# Side-chain replacements in a minibinder against a Lentzea DUF4230 protein

The target is a DUF4230 domain-containing protein from Lentzea, possibly just one domain of it. Its site combines a largely hydrophobic helical surface with more polar strands and loops.

Target sequence: MLKSVRDLSQYHAAAGEFQVVLDIENDVKWVPDALAGERTLFVAAGSVNAFVDLGTLKDDGLILSPDGKTVELRVPKPQLDKPNLHHDRSYVFSQERGLINDLQALAGPPDQQRFYVAAEAKLTEAAQKSEILRRAEDNTRVMLTGMLQALGFQVKVVGD

The binder has 63 residues and meets this site with two helices.

Starting design: MSKKEILKIIYYRLFLEIKEKYKETDDPEMRKLYRRDMAELGKELKEMVEEEKKEEEKKKKKS

Backbone model:
């Protein structure tokens, strides 16, 4: 169910570069006929960005004290964006054929998409297990606190 | 200083920071993200300025 449609006030506060290894039989769930019966790995490189929605500051994420000297700040929680797959740094390694730099040589476009979808899922999983969400929250907190302090406010960071 | 004024300053400074990041990168996907971020912040800034003008006009008519 669509809860809302919003124009995002996104701020991309952190990013990570990742390399993941997929077993094409188990993770991509498709094997070219020429590679059937052998171990084949797909090594995917990509980046994942973490962003925050600044719109929460309009609501209750930023509350000014009655005396005008203190600001309570609830730091927006970060989210992962869709991965960017680096096709030029991704490759296949086959037990019999060795390194294959071009996925297009192994599969037509519909089957290539299977590799991309599986790689994006693995990249997202790697990003979720990494520190980039925590880094994005820390970067946002330091930035907003610094801006508010530069305006002369005392800043109280509050949790959910 | 009011909350609306604080928010305008924050959005404006972030807009400028993202603009500098856009100038510094050659990565086409990062440039696309920065353009989107700048567009959304700019839209929010414009809306804040327009809302502020309407409130100032209401106060003048009541006084």
């Amino acid at each position: 169910m669509l809860k809302s449609v919003r124009d995002l006030s996104q701020y991309h506060a952190a990013a990570g570069e990742f390399q993941v290894v997929l077993d094409i039989e188990n993770d991509v769930k498709w094997v070219p006929d020429a590679l059937a019966g052998e171990r084949t790995l797909f090594v995917a490189a990509g980046s994942v960005n973490a962003f925050v929605d600044l719109g929460t500051l309009k609501d209750d994420g930023l509350i000014l004290s009655p005396d005008g000297k203190t600001v309570e700040l609830r730091v927006p929680k970060p989210q992962l964006d869709k991965p960017n797959l680096h096709h030029d740094r991704s490759y296949v390694f086959s037990q019999e054929r060795g390194l294959i730099n071009d996925l297009q040589a192994l599969a037509g476009p519909p089957d290539q998409q299977r590799f991309y979808v599986a790689a994006e899922a693995k990249l997202t999983e790697a990003a979720q297990k990494s520190e980039i969400l925590r880094r994005a929250e820390d970067n946002t907190r330091v930035m907003l606190t610094g801006m508010l302090q530069a305006l002369g406010f005392q800043v109280k960071v509050v949790g959910d | 200083m009011s909350k609306k004024e604080i928010l305008k300053i924050i959005y404006y400074r972030l807009f400028l920071e993202i603009k500098e990041k856009y100038k510094e990168t050659d990565d086409p996907e990062m440039r696309k993200l920065y353009r989107r971020d700048m567009a959304e912040l700019g839209k929010e800034l414009k809306e804040m300025v327009e809302e502020e003008k309407k409130e100032e006009e209401k106060k003048k008519k009541k006084s």

Binder helix 1 lies against target L54, L57, L62, L64, M143, M147, L148 and L151, while helix 2 reaches target Y11, H12, N49, K58, D81 and N84. Every structure and effect described here comes from computer prediction, not from measurement. Each mutant is made from, and compared with, the working design, meaning the best so far. Replacements always refer to the binder.

## I9M+I10V+K21Y+R36T

For I9M+I10V+K21Y+R36T, the predicted call is no difference. In helix 1, M9 still rests on target L151, V10 shifts from target L148 to M147, and Y21 gains a hydrogen bond to target S9. In helix 2, T36 gives up the salt bridge to target D81. Gains and losses may cancel, and the starting design stays.

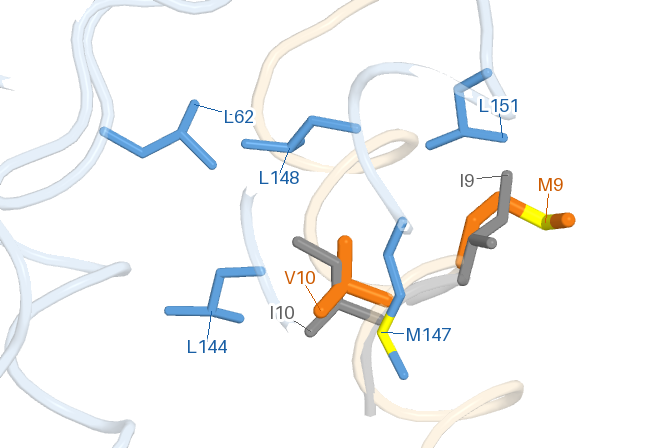
I10V and I9M near target M147, L148 and L151, with old side chains gray, new ones orange and target residues blue. Each close-up shows one of several predicted models, with close polar atoms joined by dashes; the text counts only contacts that most of the models share.

## K3Y+E17D+E29P+E40V

K3Y+E17D+E29P+E40V versus the working design: predicted to be far weaker. Binder K3, early in helix 1, hydrogen-bonds to the backbone of target L57, K58, D59 and L62; tyrosine keeps only the bonds to L57 and K58. P29 nearly loses target N84, while D17 gains a hydrogen bond to target Y11 and V40 meets target S9. The lysine is a plausible cause, though not isolated here.

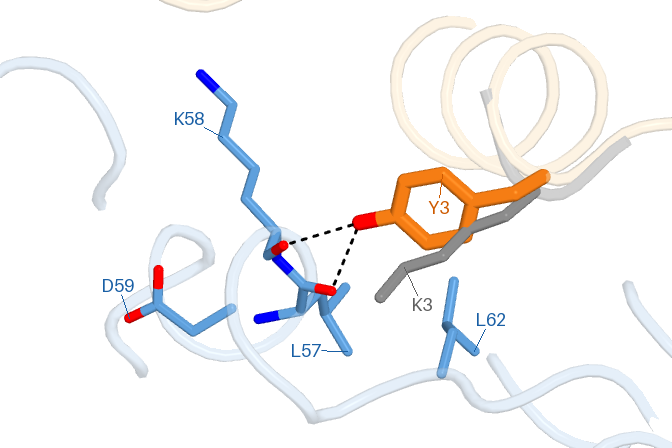
K3Y beside target L57, K58, D59 and L62.

## E40D

The predicted affinity of the E40D mutant comes out even. The helix 2 glutamate has no steady partner, and the shorter aspartate only grazes target L8, S9 and Q10, so little appears to be at stake.

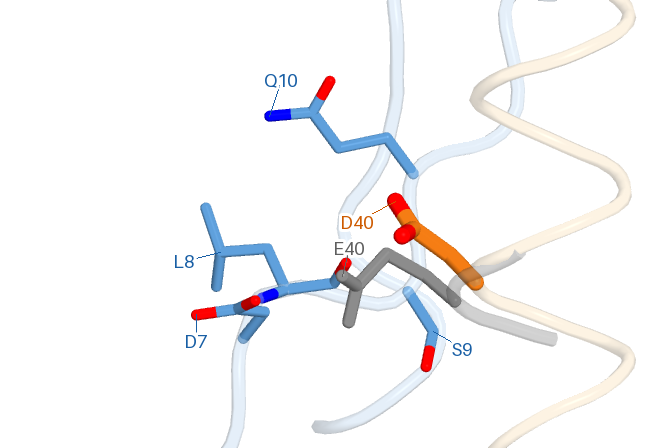
E40D near target L8, S9 and Q10.

## Y11L+L14M+L33Y+K43H

For Y11L+L14M+L33Y+K43H, the computed call is worse. Binder Y11 lies on target L54 and hydrogen-bonds to its backbone, whereas leucine scarcely reaches it. M14 and Y33 keep their predecessors' partners, and position 43 stays off the interface. Losing the ring at 11 may be the cost, but the other replacements could contribute.

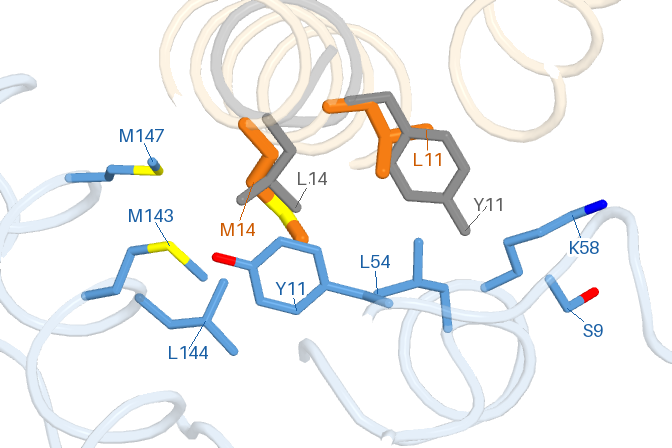
L14M and Y11L near target Y11, L54, M143 and M147.

## L7H

L7H versus the working design: expected to be far weaker. The helix 1 leucine packs against target L57 and K58. Histidine keeps both and adds a backbone hydrogen bond to target L57, but binder K3 loses its own bond there and binder I6 leaves target L62. The polar ring seems to unsettle its neighbours.

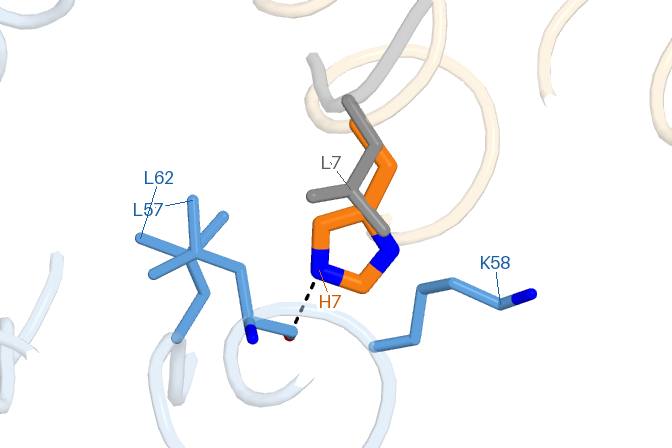
L7H against target L57, K58 and L62.

## I10R

The predicted affinity of I10R comes out far behind. Isoleucine rests on target L148, and with arginine the binder cannot be placed reliably. A long, charged side chain probably cannot be accommodated in these hydrophobic surroundings.

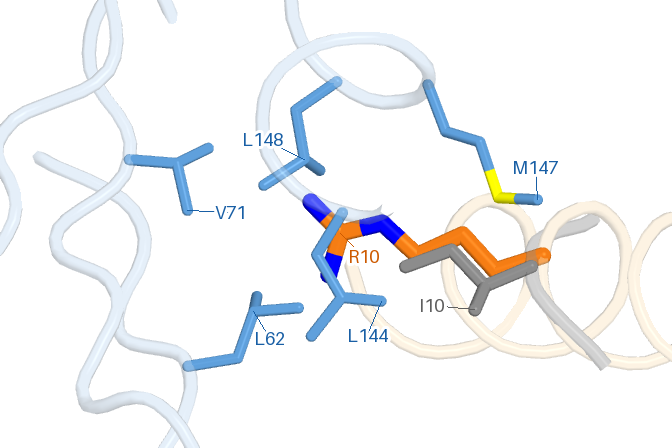
I10R, laid onto the earlier design's pose, near target L144, M147 and L148.

## L14F+M30I+L33F+E40M

For L14F+M30I+L33F+E40M, the modelled call is no difference. F14 keeps target L54, M143 and M147 and adds target Y11 and L144. F33 stays on target H12 and N49, M40 reaches target L8, and I30 loses a faint contact with target N49. Extra hydrophobic contact need not bring a predicted gain.

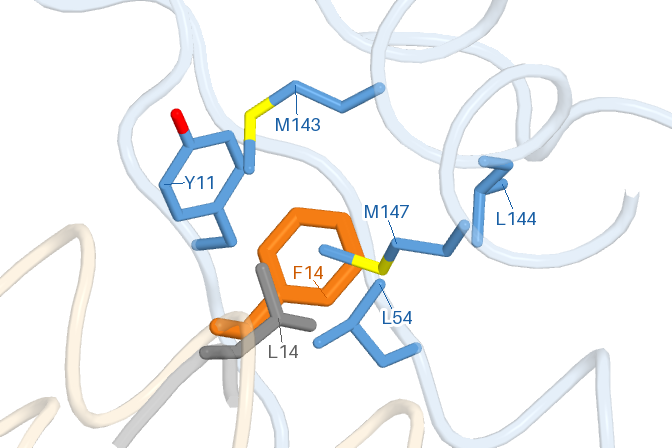
L14F among target Y11, L54, M143, L144 and M147.

## R13L+I18V+M30A+K54E

R13L+I18V+M30A+K54E versus the working design: predicted to be equivalent. Leucine at 13 lies on target M147 as arginine does, suggesting that this contact needs no charge. V18 settles against target Y11, previously only brushed, while A30 and E54 have no steady partner.

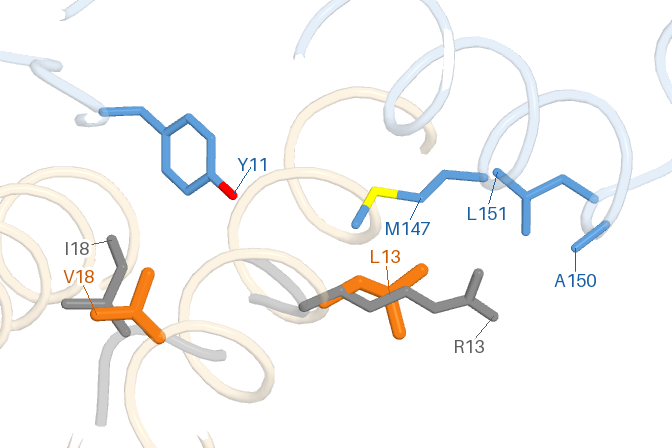
R13L and I18V near target M147 and Y11.

## K3R+I6V+L7P+L33M

The computed affinity of K3R+I6V+L7P+L33M comes out far behind, with no dependable bound structure. The replacements alter K3's backbone bonding, shorten I6 against target L62, L64 and F153, and change L33 beside target H12. Proline at 7 may also distort helix 1. Their effects cannot be separated.

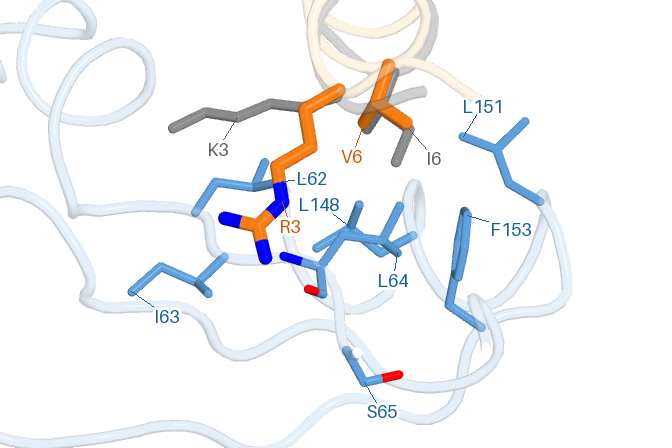
I6V and K3R, laid onto the earlier design's pose, near target L62, L64 and F153.

## I6D

For I6D, the predicted call is far worse. Isoleucine nestles among target L62, L64 and F153; with aspartate, no trustworthy complex emerges. Burying a carboxylate there would likely strip away its water without supplying a polar partner.

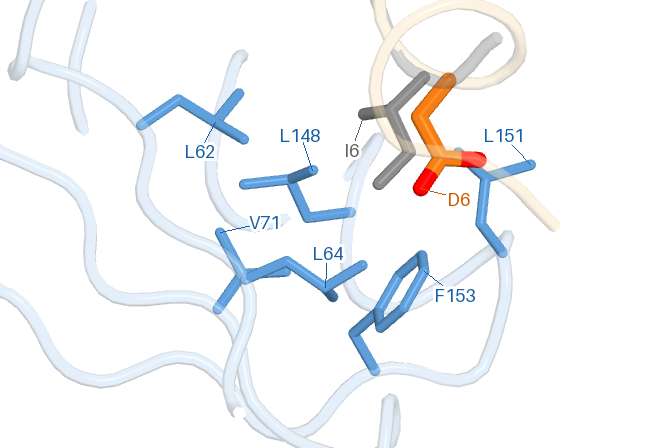
I6D, laid onto the earlier design's pose, among target L62, L64 and F153.

## K3Y

K3Y alone versus the working design: predicted to be far weaker, and its placement is uncertain. This replacement could therefore account for the earlier drop in the combination containing it. Lysine's flexible chain and charged amine appear to suit the backbone carbonyls around target L57 to L62 as a rigid ring cannot.

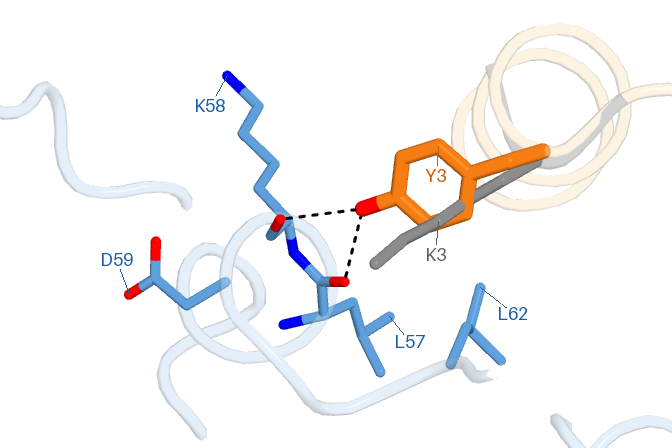
K3Y near target L57, K58, D59 and L62.

## I9A

The expected affinity of I9A comes out even. Alanine touches target L151 just as isoleucine does, so bulk seems unnecessary at this helix 1 position. The working design is still the starting sequence.

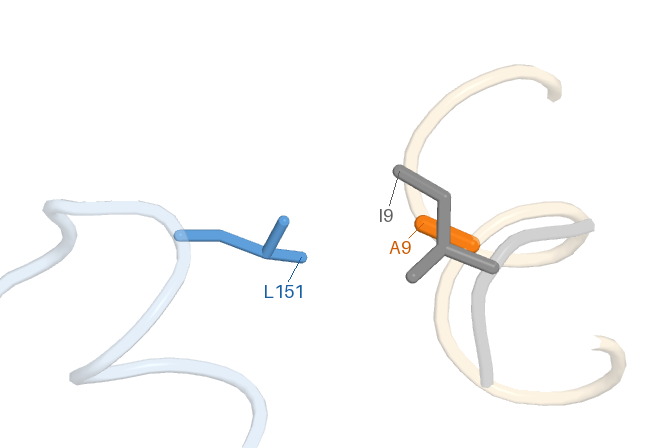
I9A beside target L151.

## Y11F+R13M+E29Y+E40D

For Y11F+R13M+E29Y+E40D, the predicted call is better. F11 stays on target L54 without tyrosine's hydrogen bond, and M13 takes over the contact with target M147. Y29 keeps target N84 and adds a hydrogen bond to the backbone of target K82, while D40 has no steady partner. Binder E47 also gains a salt bridge to target K58. No single replacement can be credited, and all four enter the working design.

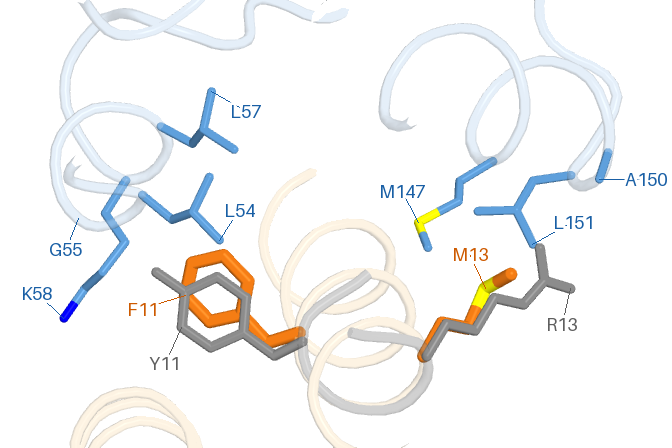
Y11F and R13M near target L54, K58 and M147.

## Y29V

Y29V versus the new working design: computed to be weaker. In helix 2, valine loses the bond to target K82 and hardly reaches target N84, and binder M30 leaves target N49. Tyrosine's reach seems useful, and it stays, although this does not test it against the original glutamate.

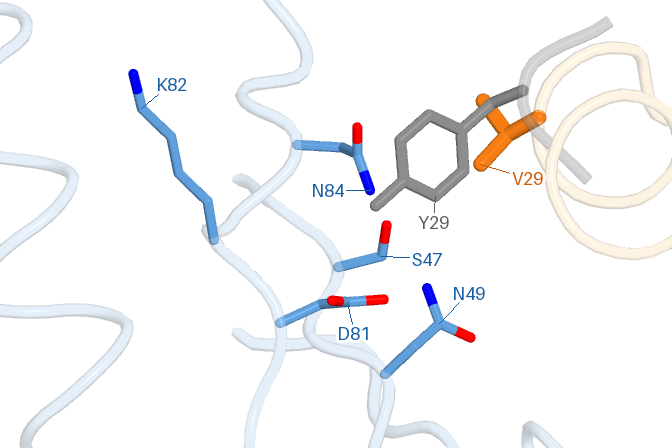
Y29V near target N49, K82 and N84.

## L14V

The predicted affinity of L14V comes out ahead. Valine keeps leucine's packing on target Y11, L54, M143 and M147, though a backbone hydrogen bond to target Y11 goes. Elsewhere, binder K21 and R36 gain hydrogen bonds to target Y11 and Q10 respectively, while binder Y29 loses its bond to target K82. The smaller side chain may let the helices settle differently, but the contacts do not establish the cause. L14V joins the working design.

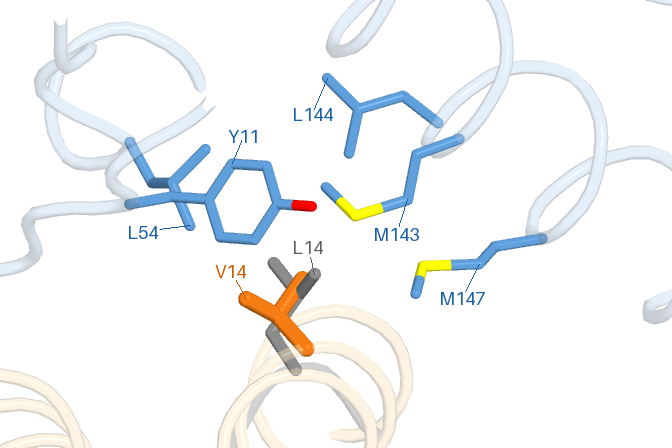
L14V among target Y11, L54, M143 and M147.

## I9R

For I9R, the modelled call is no difference, and isoleucine stays. Arginine also lies on target L151, which binder I10 and M13 now touch too. Unlike position 10, position 9 is probably exposed enough to leave a charge in water.

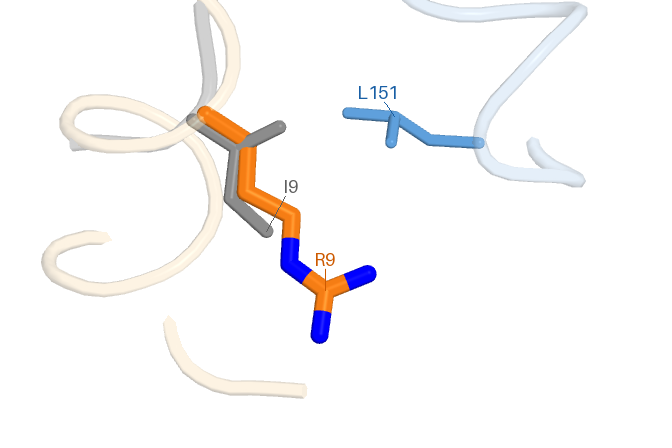
I9R beside target L151.

## M30L

M30L versus the working design: predicted to be equivalent, so methionine stays. Leucine loosens the helix 2 contact with target N49, but binder L33 picks it up, perhaps compensating.

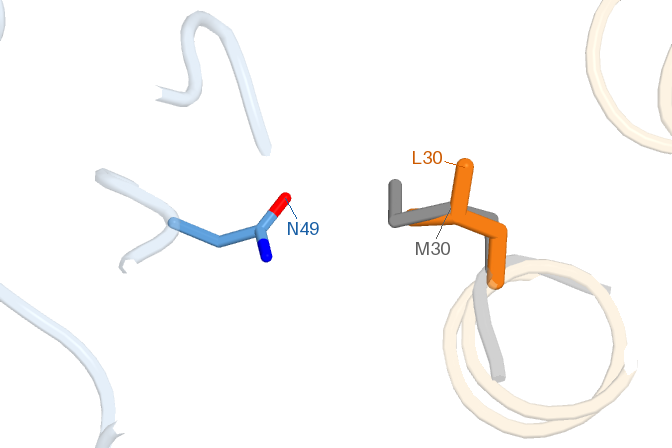
M30L beside target N49.

## D37E

The computed affinity of D37E comes out behind. The helix 2 aspartate packs on target Q10 and hydrogen-bonds to target H12. Glutamate keeps these and adds contacts with target Y11 and the H12 backbone, yet binder K3 loses its bond to target L57 and binder F11 leaves target S9. The extra length may nudge the binder out of position, and aspartate is retained.

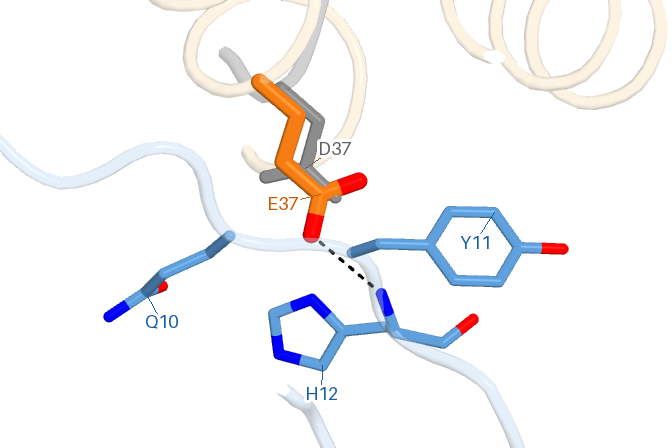
D37E beside target Q10, Y11 and H12.

## The design with Y11F+R13M+L14V+E29Y+E40D

The best design overall carries these five replacements. It is predicted to bind far better than the starting design, with a confidently modelled interface.

Final design: MSKKEILKIIFYMVFLEIKEKYKETDDPYMRKLYRRDMADLGKELKEMVEEEKKEEEKKKKKS

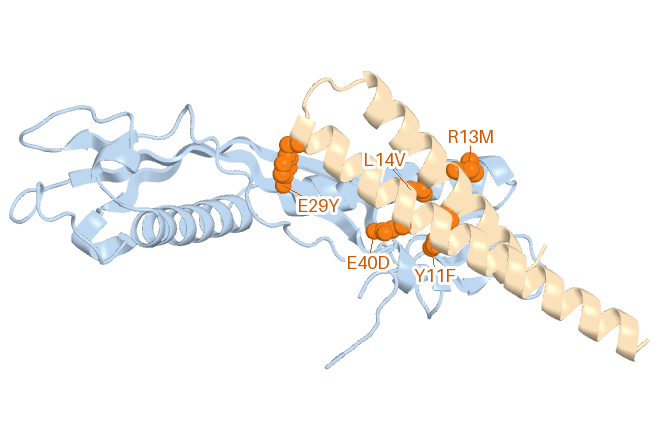
The whole final complex, with the target pale blue, the binder pale orange and side chains that differ from the start as orange spheres.

## What this target wants from a binder

The predictions favor a firmly seated start to helix 1: lysine at 3 for the backbone around target L57 to L62, and aliphatic side chains at 6, 7 and 10 for the neighbouring hydrophobic surface. Farther along, they favor valine over leucine at 14, against target L54, M143 and M147, and probably an aromatic ring at 11, whose hydroxyl appears dispensable.

On helix 2, they favor tyrosine over valine at 29, beside target N84, and aspartate over glutamate at 37, beside target H12. Binder positions 9, 13, 30 and 40 look tolerant, though several of their replacements appear only in combinations.

The predictions argue against tyrosine at 3, charge at 6 or 10, and histidine at 7. They also caution against valuing a new contact without checking which existing ones it displaces.